Mutational analysis of a minibinder against a viral Holliday junction resolvase

The target was a viral Holliday junction resolvase, with the sequence: MSNAAAAKGTRFETSIVKKLTELTGIKYIRVPLSGASTFAKGDIMIDLRSGKMSNYCIECKSYADDQITGNLLYPGGQVFDQWLEQTFRQATNMSSKPMLIFKKDRGKPIVALDFEVPEVVNQMRVTRKTGTVYLYLFDDVMPLIKDTLYK

The starting design was a 75-residue minibinder: DKEAEKAFAEYLKDFDNEELMKALKAAKEQKKKAGPSVAEDIYKQMVLIVERIKKKGGEEGGYLEAALAILKQAQ

Modelled complex:
Amino acid sequence: MSNAAAAKGTRFETSIVKKLTELTGIKYIRVPLSGASTFAKGDIMIDLRSGKMSNYCIECKSYADDQITGNLLYPGGQVFDQWLEQTFRQATNMSSKPMLIFKKDRGKPIVALDFEVPEVVNQMRVTRKTGTVYLYLFDDVMPLIKDTLYK
Amino acid sequence: DKEAEKAFAEYLKDFDNEELMKALKAAKEQKKKAGPSVAEDIYKQMVLIVERIKKKGGEEGGYLEAALAILKQAQ
């Protein structure tokens, strides 16, 4: 992974931290030393000082190219499937709900949930070997489910 | 492992004892939910939180005694 790619991922995570904190009034942070954390899986967590617990294990993926294409109809090997597998595995390990947040370069963040939010008309249902997810623009779906993000 | 412990210790550096107790209680609840390997990792973090309480003089006000009880309950 290049320094430019790592910096892009950090900027994306930082932007999502800001969005979640503003939306909920609860301080979110990037998981310290992401990928090596011993008590929190995922990329983003609620600051332990808040006294709140996240209901979700949150993964963030920033990638140059769109990963939601017709290539998903082909068997195996797709990057989106790798993201889902990682997200679901980590969520299971934390006994939390999976939440994958991703974007292509110059795109807006998209959220993949394992449940439908039917009030958001602009959605995609994607059924994969790992499971079925529903894709929404972050800004469309998150205000509607914000009260379910923590307990 | 050592890098992760250093990062976590740095994260805790500015917590006061009330915040450390909140973090410890939240970690205990998350440990109850987690799978075995993650639960063991969470326990190690709980130990680090208790060590931070010791360093901040947590004997006053009963913080260390309360923290040790929580740690024992999580074993």
């Amino acid at each position: 992974m290049s320094n430019a790619a790592a910096a892009k991922g950090t900027r994306f995570e930082t932007s999502i931290v800001k969005k979640l904190t503003e939306l909920t009034g609860i301080k979110y942070i990037r998981v310290p030393l992401s990928g090596a954390s011993t008590f929190a899986k995922g990329d983003i967590m609620i600051d332990l000082r808040s006294g709140k617990m996240s209901n979700y294990c949150i993964e963030c993926k920033s990638y140059a190219d769109d990963q939601i294409t017709g290539n998903l109809l082909y068997p195996g090997g797709q990057v989106f499937d790798q993201w889902l597998e990682q997200t679901f595995r980590q969520a299971t390990n934390m006994s939390s709900k999976p939440m994958l947040i991703f974007k292509k370069d110059r795109g807006k963040p998209i959220v993949a949930l394992d449940f439908e939010v039917p009030e958001v008309v602009n959605q995609m249902r994607v059924t994969r070997k790992t499971g079925t997810v529903y894709l929404y623009l972050f800004d469309d779906v998150m205000p509607l489910i914000k009260d379910t993000l923590y307990k | 492992d050592k890098e992760a412990e250093k990062a976590f210790a740095e994260y805790l550096k500015d917590f006061d004892n009330e915040e450390l107790m909140k973090a410890l209680k939240a970690a205990k609840e998350q440990k109850k939910k987690a799978g075995p390997s993650v639960a063991e990792d969470i326990y190690k973090q709980m130990v680090l939180i208790v060590e931070r309480i010791k360093k901040k003089g947590g004997e006053e006000g009963g913080y260390l005694e309360a923290a040790l009880a929580i740690l024992k309950q999580a074993q």

All structures and outcomes reported here were computed with a structural model and, though plausible, have not been verified by measurement.

1. The mutation V38A, in helix 3 of the binder, was expected to leave affinity essentially unchanged. Valine had rested against target N93 and M94, whereas the smaller alanine reached only N93. Elsewhere, binder F15 met target L48 and binder D41 formed a salt bridge with target K41, which may have offset the loss. The starting design remained the reference.

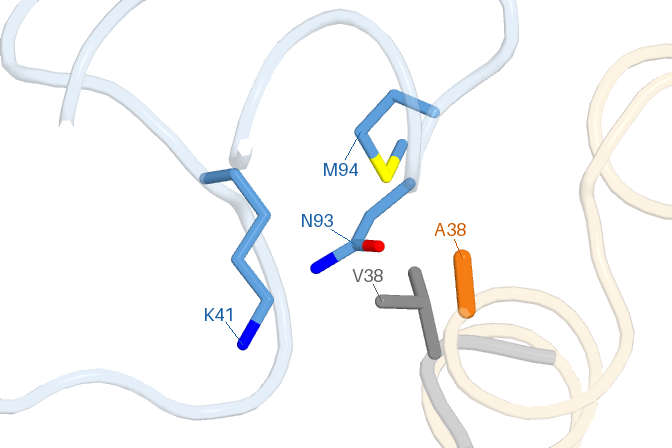
V38A beside target K41, N93 and M94, with the old side chain in gray, the new one in orange and target residues in blue. Here and below, any dashes link polar atoms that lie close in one sampled model; a bond that most other predictions lack is treated as absent in the text.

2. Y11M in helix 1, combined with E19Q in helix 2, was expected to reduce affinity greatly. Binder Y11 had lain against target I29, P32 and L48 while hydrogen bonding to D47 and the L48 backbone, and binder E19 had touched target R49. The variant could not be placed reliably on the target and was discarded. Methionine lacks both the ring and the hydroxyl of tyrosine, a plausible cause, although E19Q may have contributed.

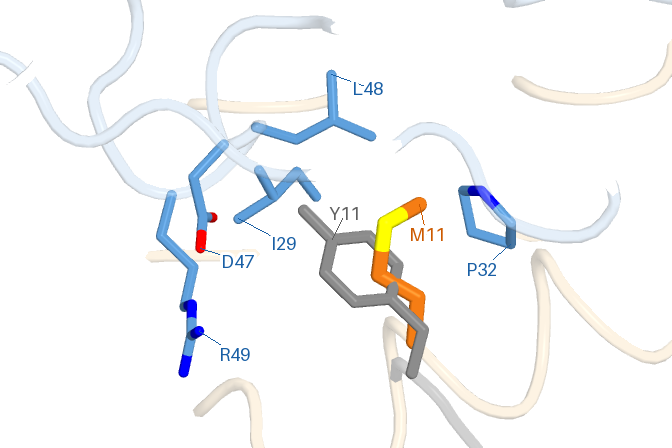
Y11M with target I29, P32, D47, L48 and R49.

3. The variant carrying K25T and A27L, both in helix 2, was superior by the score. Binder position 25 made no stable contact before or after, but the new leucine reached target L48, which alanine had not. Binder K22 also gained target R49, while binder F8 lost target L48 and binder Q30 lost its packing and hydrogen bond with target M94. Hydrophobic contact between the two leucines probably supplied the benefit, though it was not tested alone. Both mutations entered the reference.

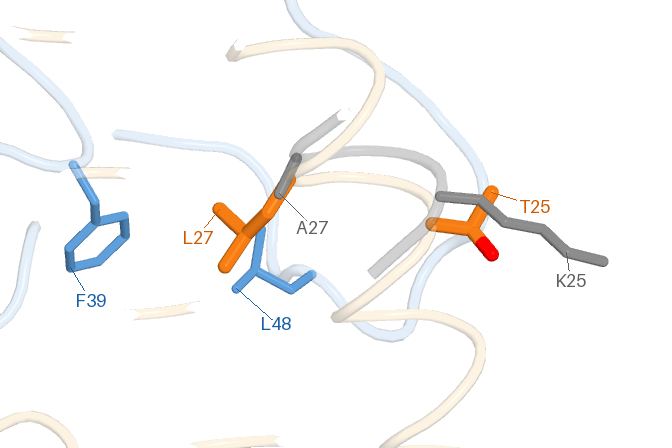
A27L and K25T, shown with target F39 and L48.

4. Pairing Y11Q in helix 1 with K33F in helix 2 was expected to hurt severely. Glutamine only grazed target I29, P32, M45 and L48 and reproduced neither hydrogen bond of the tyrosine. Binder F33 kept the main-chain hydrogen bond to target S95 but no longer packed against it. A second large decline on replacing Y11 suggested that its ring and hydroxyl mattered, although another mutation was again present. Neither was kept.

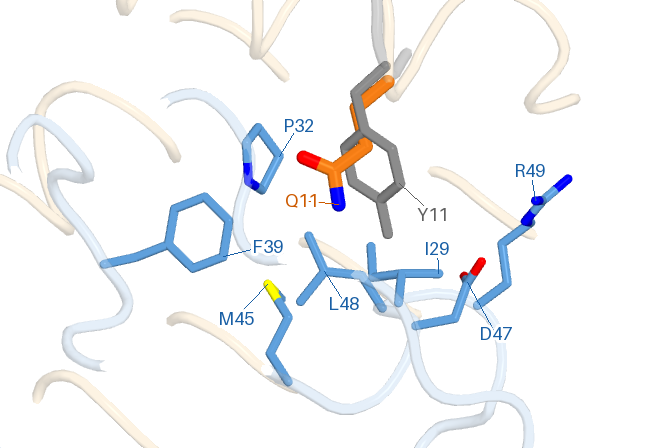
Y11Q among target residues including I29, P32, M45, D47 and L48.

5. D16T, in the loop between binder helices 1 and 2, was expected neither to help nor to hurt. Neither aspartate nor threonine engaged the target consistently, which probably explains the tolerance. Binder F8 regained target L48 as binder K22 lost target R49, and the reference was retained.

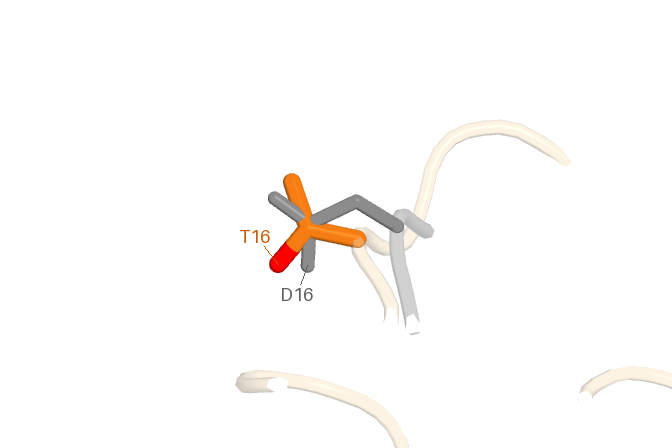
D16T, with no target residue near enough to be drawn.

6. With K22M in helix 2, the design was comparable to the reference by the score. Methionine lay against target R49 as lysine had, suggesting that this contact relied on a long side chain more than on charge. Binder A7 lost its contact with target L33. The mutation was not carried forward.

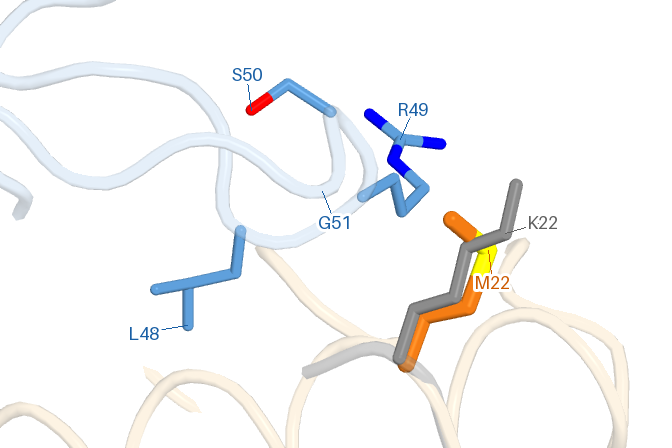
K22M alongside target L48, R49, S50 and G51.

7. A26V, also in helix 2, was expected to enhance affinity. Alanine had scarcely reached target L48, whereas valine fitted against L48, G51 and M53. Its two extra methyl groups appeared to fill space between hydrophobic side chains, beside a glycine that permits close approach. Binder K33 also gained contact with target M53 and a hydrogen bond to the S95 backbone, while binder K22 and E29 loosened from target R49 and M53, respectively. As the sole mutation, A26V could be credited with the gain, and the variant became the reference.

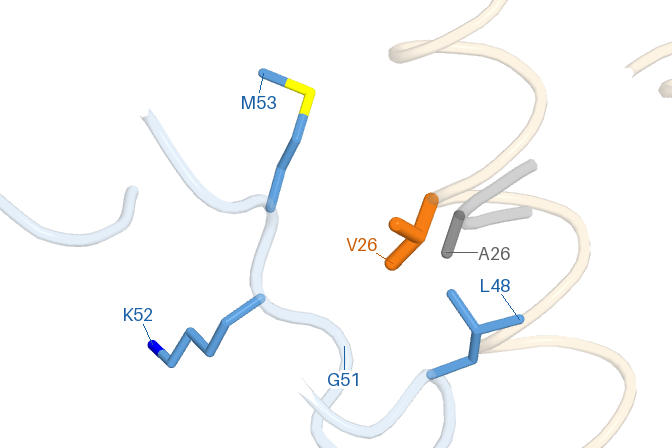
A26V with target L48, G51, K52 and M53.

8. The loop mutation D16T was then made in the new reference, and again no appreciable change in affinity was expected. The position still lacked a stable partner on the target, and no contacts shifted elsewhere. Aspartate was retained.

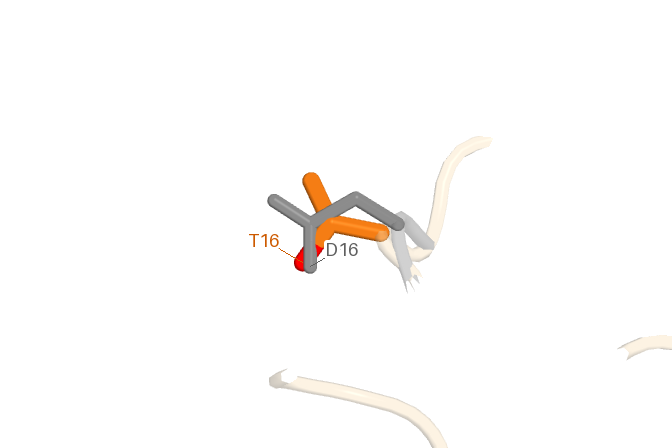
D16T, with no target residue within drawing distance.

9. Together, D41L and I42Q in helix 3 left the design about level by the score. Binder L41 settled against target T38 and F39, which aspartate had only brushed. Conversely, binder Q42 gave up the contact of isoleucine with target F39 and merely skimmed M94. Among other shifts, binder Y11 exchanged target P32 for F39. Hydrophobic contact gained at one position may have balanced that lost at the next, and the reference stood.

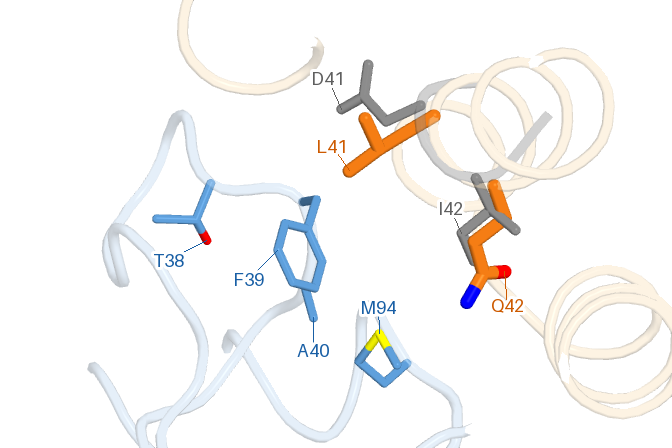
D41L and I42Q near target T38, F39, A40 and M94.

10. K33L in helix 2 with D41E in helix 3 was expected to make little difference to affinity. Leucine preserved the contact with target M53 and the hydrogen bond from the binder backbone to target S95, but lost the other interactions of lysine with S95. Binder E41 hardly reached target T38, and binder I42 lost target F39. The lysine amino group therefore seemed dispensable, at least in this pairing. Neither mutation was adopted.

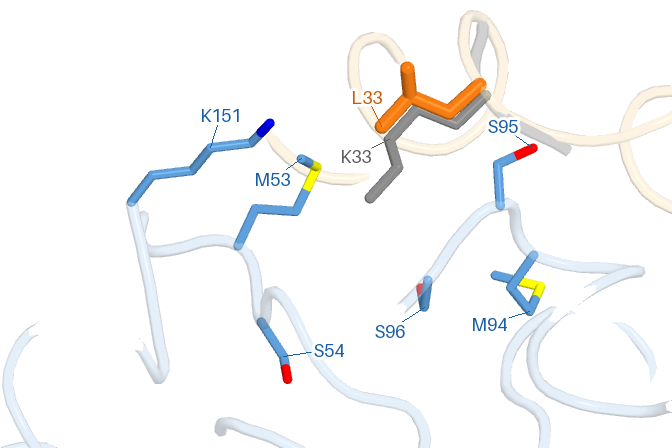
K33L with target M53, S54, M94, S95, S96 and K151.

11. The combination of F15V, in the loop after helix 1, and A23V, in helix 2, was far inferior by the score. Binder V15 still touched target R49, and binder V23 touched R49 as well as L48, so the local contacts did not explain the decline. Elsewhere, despite some gains, binder E19 lost target R49, binder I42 lost target F39, and the main-chain hydrogen bond between binder G35 and target N93 disappeared. These scattered losses suggested a shift in how the binder sat. The variant was set aside.

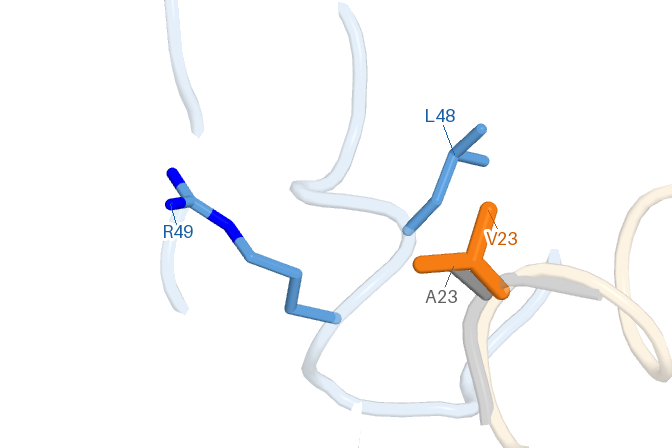
A23V beside target L48 and R49.

12. At the amino terminus of the binder, D1E was expected to be neutral. The exchange conserved the negative charge, and neither residue held a contact with the target. Binder K33 came near the similarly charged target K151 without evident cost, and the reference was unchanged.

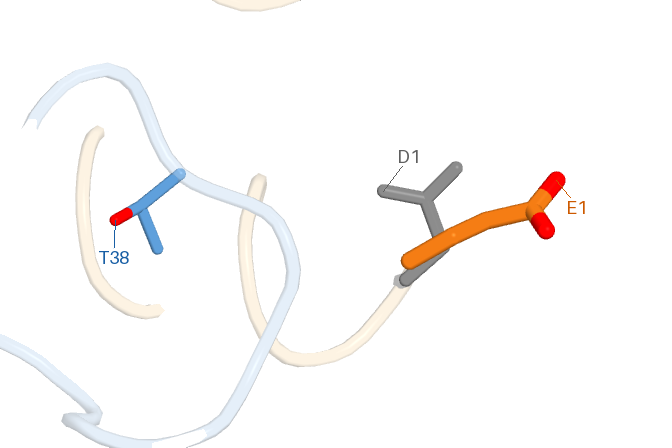
D1E, shown with target T38.

13. A variant with E29W in helix 2 and D41E in helix 3 was neither superior nor inferior by the score. Tryptophan lay against target M53, which glutamate had only grazed, while binder E41 made marginal contact with target T38 and K41. The added aromatic contact thus brought no net advantage, for reasons the contacts did not reveal, and the pair was dropped.

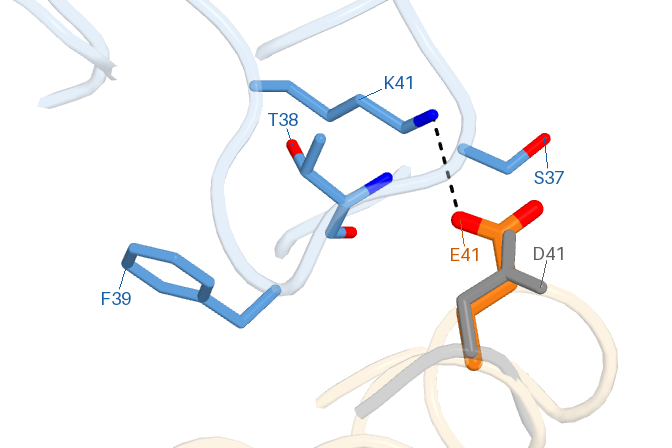
D41E near target S37, T38, F39 and K41.

14. L27I in helix 2 was expected to preserve affinity at about the same level. Leucine had by now been touching both target F39 and L48, and isoleucine kept only L48. Either aliphatic isomer apparently sufficed, implying that L48 was the more important partner. Leucine stayed in the reference.

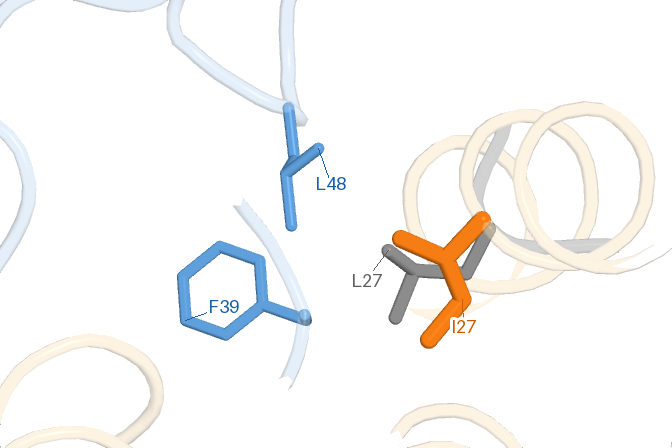
L27I with target F39 and L48.

15. Combining the loop mutation F15Y with A23V in helix 2 was expected to reduce affinity sharply. This was despite a new hydrogen bond from the tyrosine to target R49 and a salt bridge between that arginine and binder E19. Binder V23 still met target L48, but binder L27 lost it, and the main-chain bond from binder G35 to target N93 again disappeared. Both variants containing A23V had fared badly, suggesting that a β-branched residue crowded the approach to target L48, although both also altered binder F15. The reference was kept.

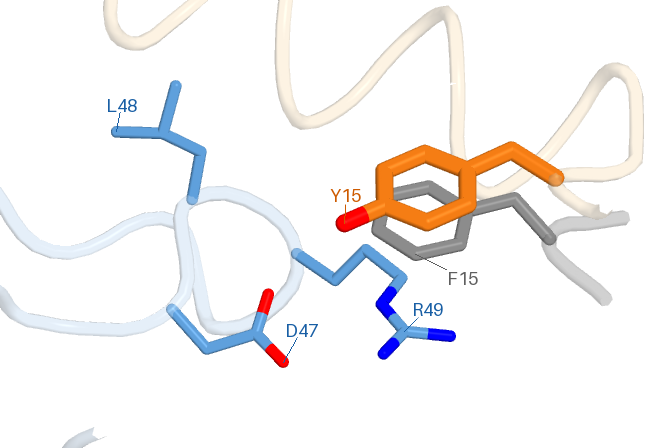
F15Y alongside target D47, L48 and R49.

16. E29K in helix 2 and G35L in the following loop were together expected to help. Lysine rested against target M53 more fully than glutamate had. Leucine preserved the main-chain hydrogen bond to target N93 and added packing against T92 and N93, where glycine had offered no side chain. Binder Q30 also regained target M94. Since tryptophan at binder position 29 had reached target M53 without net benefit, G35L was a plausible source of the gain, but the charge reversal could also have mattered. Both mutations were adopted.

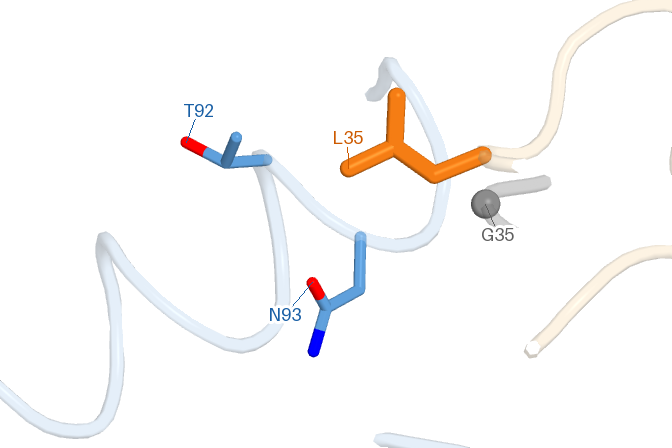
G35L beside target T92 and N93.

Variant 16 was the best design overall. It carried K25T, A26V, A27L, E29K and G35L, had a confidently predicted interface, and was far superior to the starting design by the score.

Its sequence was: DKEAEKAFAEYLKDFDNEELMKALTVLKKQKKKALPSVAEDIYKQMVLIVERIKKKGGEEGGYLEAALAILKQAQ

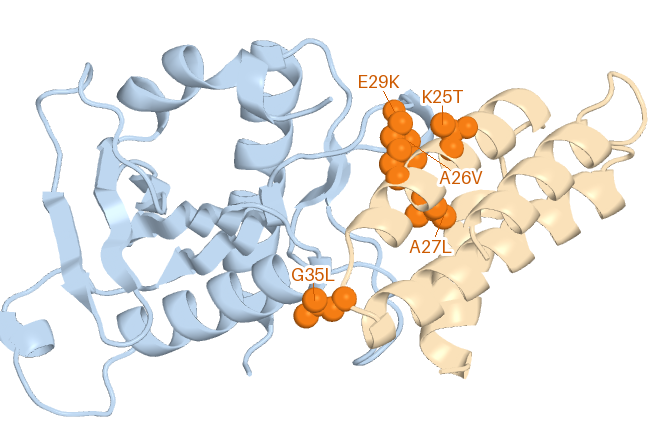
The final complex, with the target in pale blue, the binder in pale orange and side chains that differ from the start as orange spheres.

The predictions favored a binder that surrounded target L48 with closely fitted side chains. At binder position 11 they favored tyrosine, which in the final design lay against target I29, P32, F39 and L48 and hydrogen bonded to D47 and the L48 backbone. Along binder helix 2 they favored a small alanine at 23, a valine at 26 spanning target L48 and G51 to M53, and leucine or isoleucine at 27. Binder F15, E19 and K22 covered the neighboring target R49.

A second patch, formed by target M53 and T92 to S95, was met by the long side chains of binder K29, Q30 and K33, by leucine at 35, and by hydrogen bonds from the binder backbone at 33 and 35. The mutations tried at binder positions 1, 16 and 22 and in helix 3 offered little. The changes to avoid, on the evidence of paired mutations only, were replacing binder Y11 with a nonaromatic residue and enlarging binder A23 while altering F15.